The target is a DUF739 family protein from Dialister, possibly a single domain of it.

Target sequence: MRGKERPKFKYDYLRGFIRENFETLANYASFLGISPSTLNDRLNGNTSFTQDDIYKTANFALDRKLTAAEVDLLFFNF

Starting antibody Fv, numbered sequentially along each chain: VH: QVQLQESGPGLVKPSETLSLTCTVSGYSNDEYAIYGWIRQPPGKGLEWIGSIYFGSFTRYNPSLKTRVTISVDTSKNQFSLKLSSVTAADTAVYYCARTTYDDIDVWSDHGKLSSIWGQGTMVTVSS VL: QSALTQPPSASGSPGQSVTISCTGTSSDVGGYGHVSWYQQHPGKAPKLMIYEDSKRPSGVPDRFSGSKSGNTASLTVSGLQAEDEADYYCSSRFSGLLRVFGGGTKLTVL

The predicted pose of the binder on its target:
Amino acid sequence: MRGKERPKFKYDYLRGFIRENFETLANYASFLGISPSTLNDRLNGNTSFTQDDIYKTANFALDRKLTAAEVDLLFFNF
Amino acid sequence: QVQLQESGPGLVKPSETLSLTCTVSGYSNDEYAIYGWIRQPPGKGLEWIGSIYFGSFTRYNPSLKTRVTISVDTSKNQFSLKLSSVTAADTAVYYCARTTYDDIDVWSDHGKLSSIWGQGTMVTVSS
Amino acid sequence: QSALTQPPSASGSPGQSVTISCTGTSSDVGGYGHVSWYQQHPGKAPKLMIYEDSKRPSGVPDRFSGSKSGNTASLTVSGLQAEDEADYYCSSRFSGLLRVFGGGTKLTVL
């Protein structure tokens, strides 16, 4: 049980990004250095993505840095 | 300031495993670095073998994937390549490389990419 | 084989400009596959000259420039000097986080 309710971000664009660039959720979990079950918890809104998760994605998932607008769409979409 | 040096046997017999180590010196924090192995057969072009991200996540060239393993020993500042069941076609100069940004800012495009390569080591596969 | 097509050779005289092409597909050069360019002198390791299609690492002179249009990236070397004689390779991301190199172009300074 988390201490308080968190904002309900939508991860539909992140899920599409993962399929396109990592093929599977397991590969993206490995890229972040977390278990598949931990990634599922984050995608379902049970836990938050960390600054570390976002930094790795924004700087190393593509051959370029993501823009602020792209980071917003992937991780902070309502 | 960061330097990479490949090491390992220069001669490997067919069907055996090629094993190389890349030693990283002049080291600072590598938490957000990509290490790679690249090879070049004599007189031919560059071929990407595989990369390891952040010390744990690996991707391999599909043509080599069943024979290749890349791993890290953080206690020794080393990462390694193992290529099994080698043939004469695996004769090449083998390079290791390190890629990172020199100024890390999530919201900025000011950081510049740094890609540093070892000098390469020749591996010959011969009976 | 290489998935990126480069001309096998290129040449120019000192002070001139030369452009080397790198042609891929909509899945790499034309898509998410931003292009890097490497210079390699004989017996030496490759050196990164261009990344993200047109950006230069620290220490690379601005007479090396990169561009991309559609599925083709270009490296332009202006003000050619004898030391620019080398092999040049493009590289791009292929599907996922897989990487590919072009076949290489030998640049001769006449």

All structures and binding outcomes described here come from computation, and none has been measured in an experiment.

Trial 1 makes the light-chain substitution H34Y in CDR-L1, and predicted binding is essentially unchanged. The histidine lies against D63 and R64 in a target loop and forms a hydrogen bond with R64. Tyrosine does the same. Both side chains combine a flat ring with a polar group, which may explain why they are interchangeable here. The starting design remains the parent, the best design so far and the one on which the next trial is built.

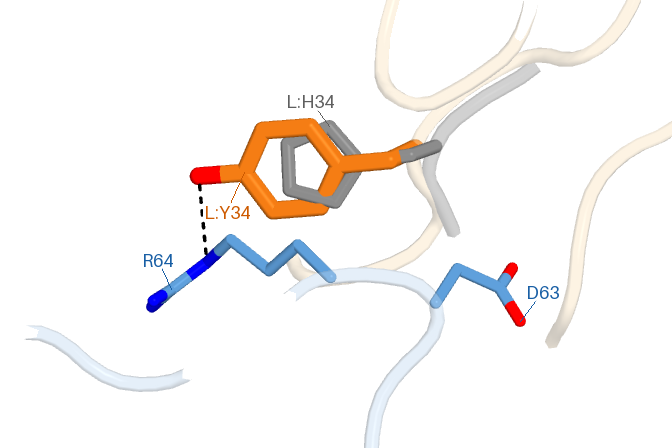
Light-chain H34Y beside target D63 and R64, with the old side chain in gray, the new one in orange and target residues in blue. The close-ups each come from a single predicted structure, whose polar contacts are dashed; only those that persist from model to model count as bonds in the text.

In trial 2, heavy-chain Y32L in CDR-H1 sharply reduces predicted binding. The tyrosine donates a hydrogen bond to target D52 while resting against Y55, K56 and F60 of the same helix. With leucine, the complex cannot be modelled reliably. Leucine is hydrophobic but has neither a broad ring nor a hydroxyl, so the site probably needs one or both of these features. The tyrosine stays.

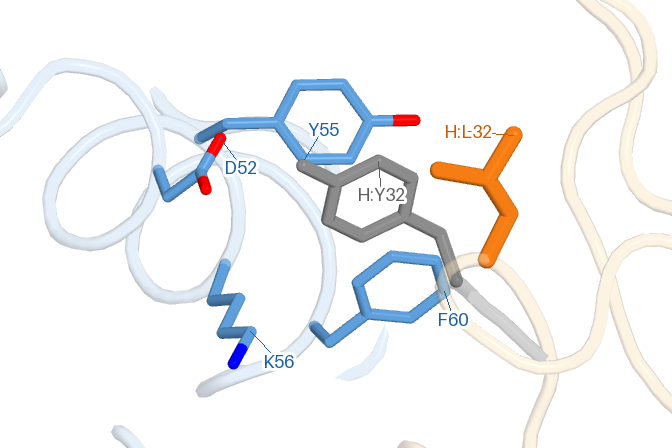
Heavy-chain Y32L with target D52, Y55, K56 and F60.

Trial 3 combines heavy-chain S56T/I104L with light-chain S95K, and predicted affinity rises. In CDR-H2, the serine only grazes target S30, whereas threonine forms hydrogen bonds with it, involving the backbone of each partner, and also meets G33. Threonine keeps the hydroxyl and adds a methyl group, a plausible fit for this shallow spot at the end of a helix. In CDR-H3, leucine turns a marginal contact with target Y55 into close packing and a backbone hydrogen bond.

The new lysine in CDR-L3 only brushes target E20 and E23, although its charge complements theirs. Light-chain H34 also gains a backbone hydrogen bond to target D63. The benefit cannot be assigned to any single substitution, and all three pass into the new parent.

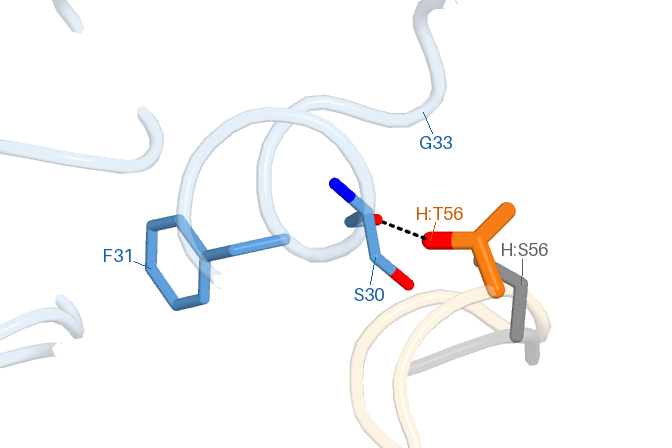
Heavy-chain S56T with target S30, F31 and G33.

Trial 4 tests heavy-chain F54N in CDR-H2, which is predicted to impair binding severely. The phenylalanine sits against target F31, K56 and F60, where two aromatic rings and a lysine's hydrocarbon stem offer a largely nonpolar surface. The asparagine variant yields no dependable binding geometry. A small polar amide is presumably a poor replacement for a ring in such surroundings, and the substitution is discarded.

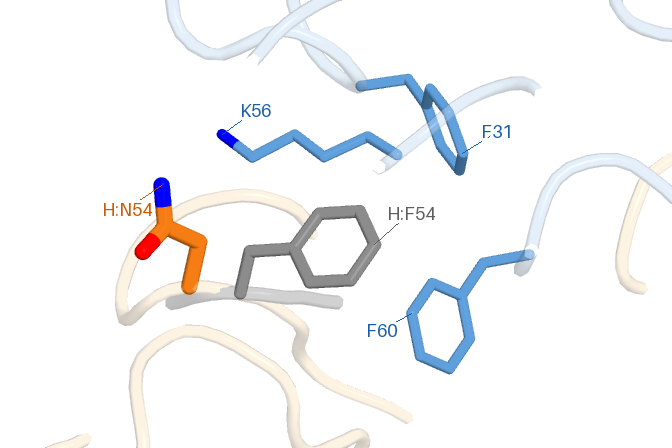
Heavy-chain F54N, with the variant laid onto the earlier design's pose, beside target F31, K56 and F60.

With heavy-chain L104M in trial 5, the design ranks about level with the parent. Methionine preserves the packing against target Y55 but loses the backbone hydrogen bond to it. That bond therefore appears dispensable, and either flexible hydrophobic side chain can cover the ring. Leucine is retained.

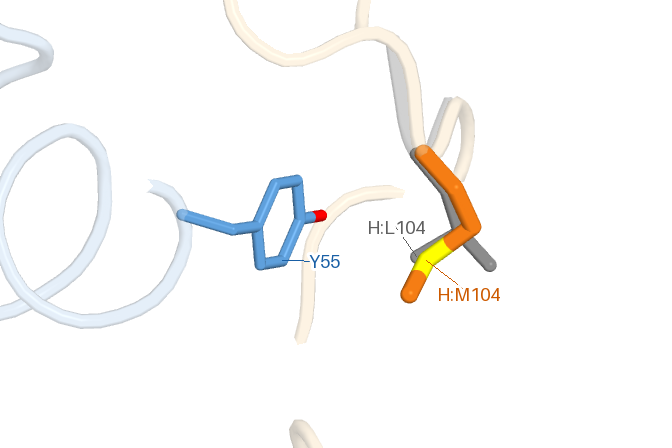
Heavy-chain L104M with target Y55.

Trial 6 introduces heavy-chain R59V in CDR-H2 and leaves predicted binding much as it was. The arginine forms a salt bridge with target E23 in the starting design, but in the current parent it merely skims N27. Valine makes no lasting contact. Elsewhere, light-chain R93 gains packing against target L62, and heavy-chain L104 loses its packing against target Y55. Position 59 seems to contribute little, and the parent is kept.

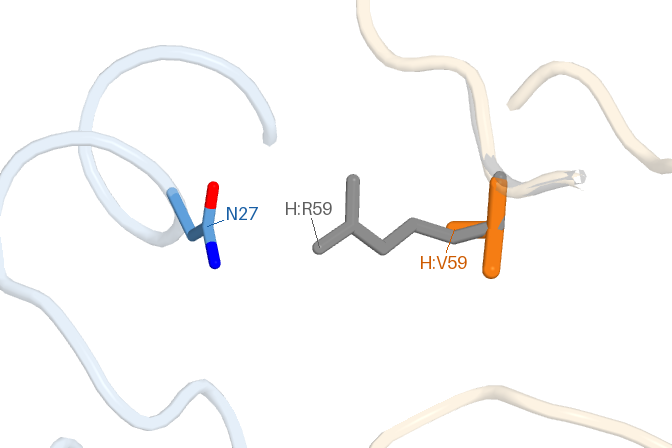
Heavy-chain R59V with target N27.

In trial 7, heavy-chain D103S/G111S in CDR-H3 outperforms the parent in silico. The aspartate has only glancing contact with target Y55 and K65, and its replacement grazes Y55 alone. Position 111 stays at the fringe of target K65, while light-chain E52 loses its contact with target D63.

These contacts do not explain the gain. Removing a negative charge, or replacing a flexible glycine, could favor a suitable loop conformation, but neither substitution is tested alone. Both are carried forward in the new parent.

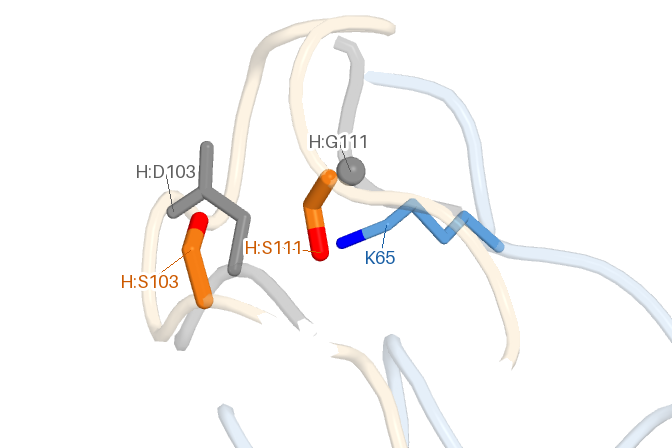
Heavy-chain D103S/G111S with target K65.

Trial 8 joins heavy-chain F54D/Y101W to light-chain R93Q, and predicted affinity falls steeply. No trustworthy model of the complex emerges. In the parent, heavy-chain F54 covers target F31, K56 and F60, and Y101 in CDR-H3 lies against target N59, F60 and K65. Light-chain R93 in CDR-L3 forms hydrogen bonds with target N21, the backbone of A61 and, through its own backbone, D63.

Placing a charge on the nonpolar patch is a likely cause, given trial 4. However, the shorter, neutral glutamine and the bulkier tryptophan may also contribute. None of the substitutions is kept.

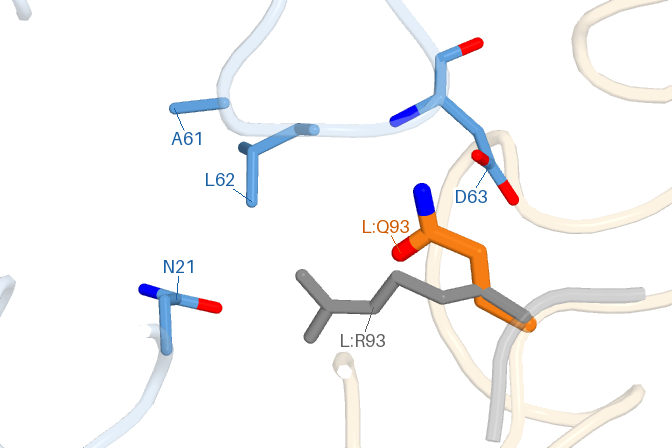
Light-chain R93Q, with the variant laid onto the earlier design's pose, beside target N21, A61, L62 and D63.

Trial 9 makes heavy-chain T99D/Y101W/V106I, all in CDR-H3, and the design ranks worse. Tryptophan keeps the tyrosine's contacts with target N59, F60 and K65 and adds a hydrogen bond to the N59 backbone. Isoleucine rests on target Y55 as valine does. The aspartate brings a charge to the edge of target F60, where threonine makes no persistent contact, and this may be unfavorable.

The wider interface also shifts. Heavy-chain Y53 reaches target F60, and heavy-chain R59 bonds to the backbones of target N21 and A61. Meanwhile, packing is lost between heavy-chain T56 and target G33, light-chain Y32 and target E20, and light-chain H34 and target D63. Extra hydrogen bonds evidently do not guarantee a better prediction, and the parent stands.

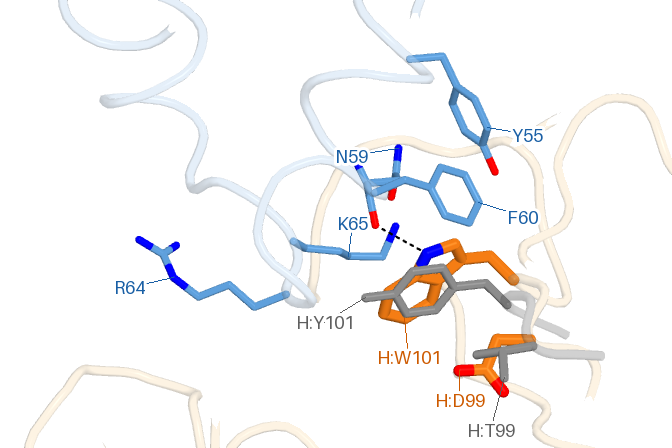
Heavy-chain T99D/Y101W with target Y55, N59, F60, R64 and K65.

Light-chain S92F in CDR-L3, the substitution in trial 10, reduces predicted binding. Both serine and phenylalanine make only slight contact with target D63, so the changes appear in nearby residues. Light-chain R93 loses its hydrogen bond to target N21 and instead bonds to the backbones of F60 and L62, while light-chain Y32 no longer lies snugly against target E20. The bulky ring may disturb its neighbors without adding a useful contact of its own. Serine is retained.

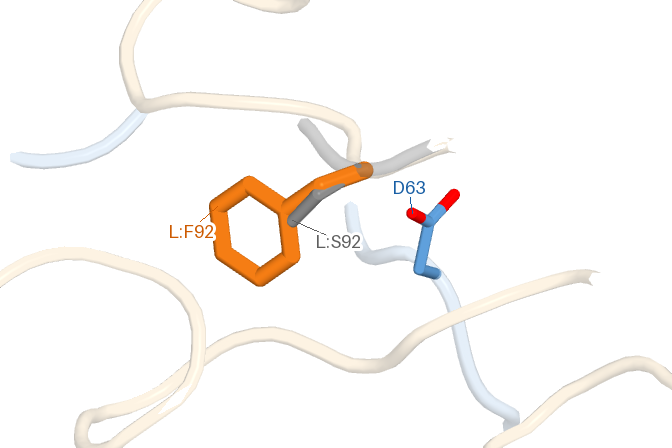
Light-chain S92F with target D63.

Trial 11 returns to CDR-H1 with heavy-chain Y32R, which underperforms in silico by a wide margin. Arginine converts the hydrogen bond with target D52 into a salt bridge and still touches Y55, but it gives up the packing against K56 and F60. Its charge may also be unwelcome near target K56. Together with the leucine result, this suggests that neither hydrophobicity nor a partner for D52 is sufficient alone. Tyrosine supplies both with a single ring and its hydroxyl, and it stays.

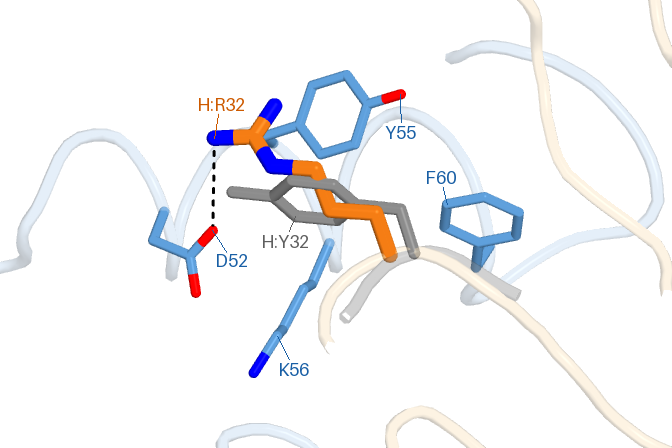
Heavy-chain Y32R with target D52, Y55, K56 and F60.

In trial 12, heavy-chain I34L/F57Q together with light-chain G96V is predicted to impair binding greatly. The variant has no reliably placed interface. In the parent, heavy-chain I34 in CDR-H1 contacts target F60, and F57 in CDR-H2 spreads across target F22, N27, S30 and F31. Light-chain G96 in CDR-L3 lies just within reach of target N21 and E23.

Glutamine probably cannot replace the aromatic surface of F57, but altered branching at position 34 or added bulk at position 96 could matter too. The parent is unchanged.

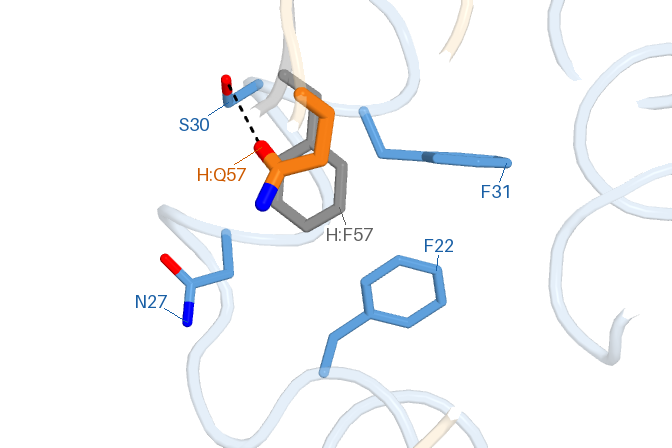
Heavy-chain F57Q with target F22, N27, S30 and F31.

Trial 13 tries heavy-chain S103M in CDR-H3, with no appreciable change in predicted affinity. Like serine, methionine has only a fleeting contact with target Y55. The position appears peripheral enough that a longer hydrophobic side chain finds nothing further to engage. Serine remains in the parent.

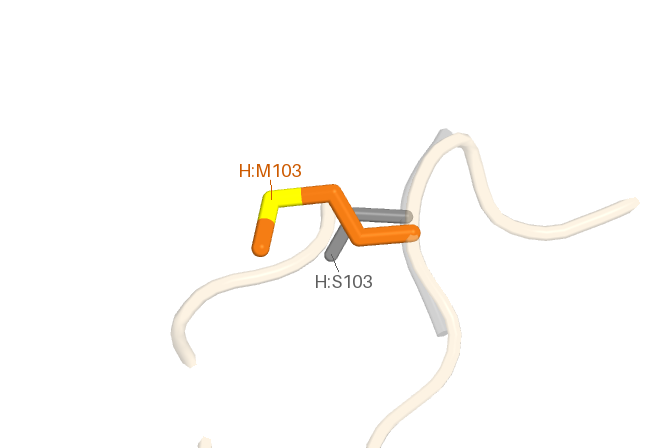
Heavy-chain S103M, with no target residue close enough to be drawn.

Heavy-chain T99L/Y101R, in CDR-H3, ranks much worse in trial 14. Position 99 makes no sustained contact with either side chain. At position 101, arginine keeps the contact with target K65 but loses N59 and F60, and it places a positive charge beside the lysine. Heavy-chain V106 gains a backbone hydrogen bond to target K65, while light-chain R93 loses its bond to the target A61 backbone.

Losing the ring against target F60 is a plausible explanation, although the leucine could also disturb the loop. Both substitutions are dropped.

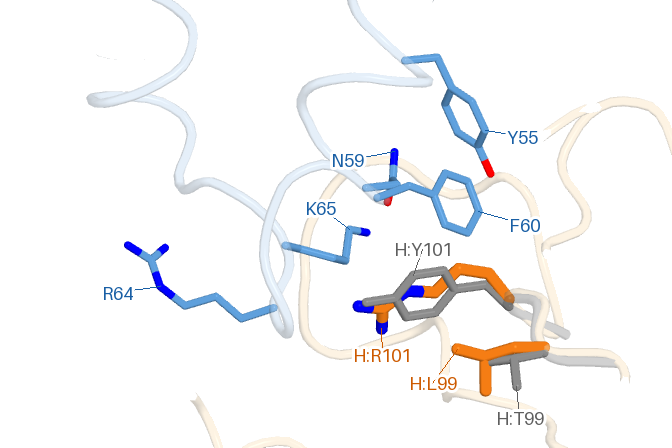
Heavy-chain T99L/Y101R with target Y55, N59, F60, R64 and K65.

Trial 15 pairs heavy-chain F54L/W107S, and predicted binding is strongly reduced. The antibody adopts a different pose, with L54 against target Y13 instead of F31, K56 and F60. In CDR-H3, the tryptophan covers the small hydrophobic side chains of target A68 and V71, whereas serine makes no stable contact. Removing both rings at once probably leaves too little to hold the original orientation, though their separate contributions are unknown. The parent keeps both.

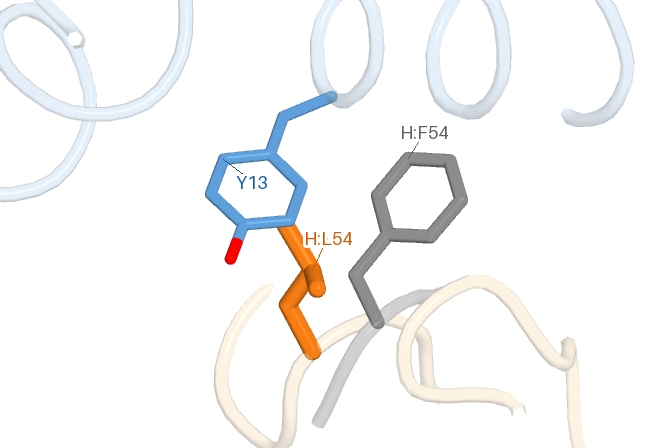
Heavy-chain F54L, with the old binder laid onto the new pose, beside target Y13.

In trial 16, heavy-chain F57Y/S111Y causes a large fall in predicted affinity. Y57 contacts the same target residues as phenylalanine, namely F22, N27, S30 and F31. Y111 now presses against target K65, which serine only grazes, and heavy-chain Y101 loses its own contact with that lysine.

The new ring at position 111 may compete with Y101, or the added hydroxyl at position 57 may be poorly accommodated. The contacts alone do not account for so large a loss, and neither substitution is adopted.

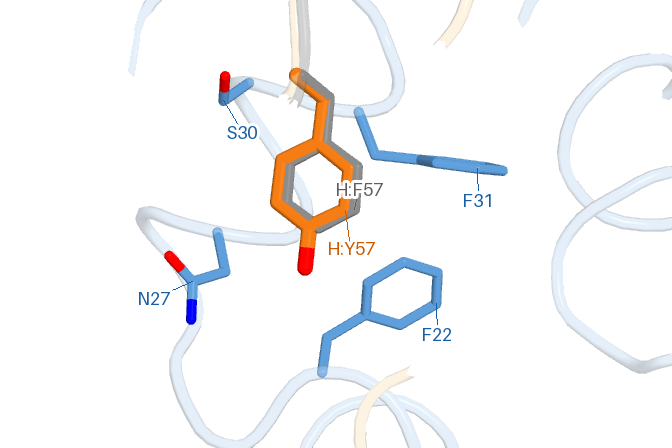
Heavy-chain F57Y with target F22, N27, S30 and F31.

Trial 17 makes light-chain F94A in CDR-L3, and predicted binding is improved. Neither side chain has a consistent contact with the target, so the contacts offer no direct explanation. Removing the ring might let the loop settle more favorably around the adjacent light-chain R93. This variant becomes the parent.

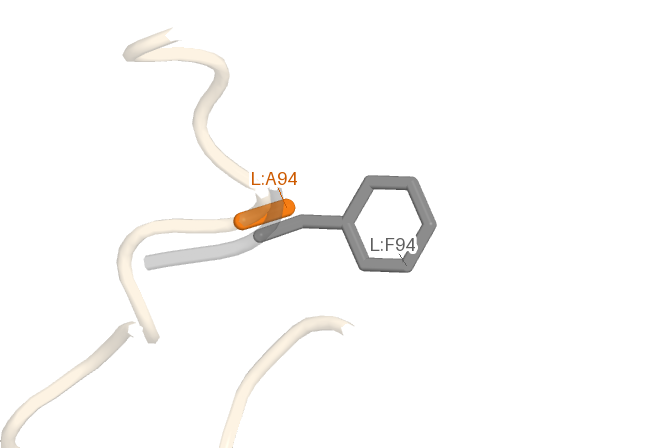
Light-chain F94A, with no target residue close enough to be drawn.

The best design overall carries heavy-chain S56T/D103S/I104L/G111S and light-chain F94A/S95K. Its predicted binding is far better than that of the starting design, and its interface is modelled with confidence.

Final sequence: VH: QVQLQESGPGLVKPSETLSLTCTVSGYSNDEYAIYGWIRQPPGKGLEWIGSIYFGTFTRYNPSLKTRVTISVDTSKNQFSLKLSSVTAADTAVYYCARTTYDSLDVWSDHSKLSSIWGQGTMVTVSS VL: QSALTQPPSASGSPGQSVTISCTGTSSDVGGYGHVSWYQQHPGKAPKLMIYEDSKRPSGVPDRFSGSKSGNTASLTVSGLQAEDEADYYCSSRAKGLLRVFGGGTKLTVL

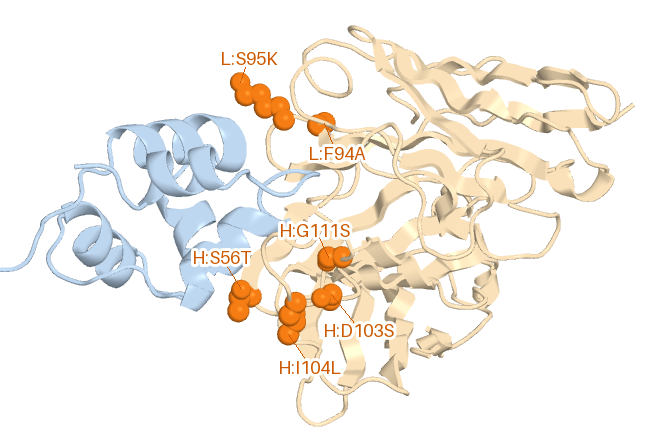
The whole final complex, with the target in pale blue, the binder in pale orange and side chains that differ from the start as orange spheres.

The predictions favor a binder that covers the target's nonpolar helical surface with aromatic rings. The clearest cases are heavy-chain Y32, which combines packing on target Y55, K56 and F60 with a hydrogen bond to D52, and heavy-chain F54, which spans target F31, K56 and F60. Heavy-chain F57 over target F22 and F31, Y101 against target F60 and K65, and W107 over target A68 and V71 also appear worth preserving, although they are changed only in combinations. Smaller heavy-chain residues complete this surface, with T56 bonding to target S30, I34 meeting target F60 and V106 meeting target Y55.

On the polar side, the favored design uses light-chain Y32 to bond with target E20, R93 to bond with target N21 and D63, and R99 to form a salt bridge with target D63. There is room for variation at light-chain position 34 and heavy-chain positions 59, 103 and 104, and alanine is preferred to phenylalanine at light-chain position 94. The predictions argue against trading the central rings for small, polar or charged side chains, even to gain a salt bridge, and against adding bulk at light-chain position 92 or, less certainly, heavy-chain position 111.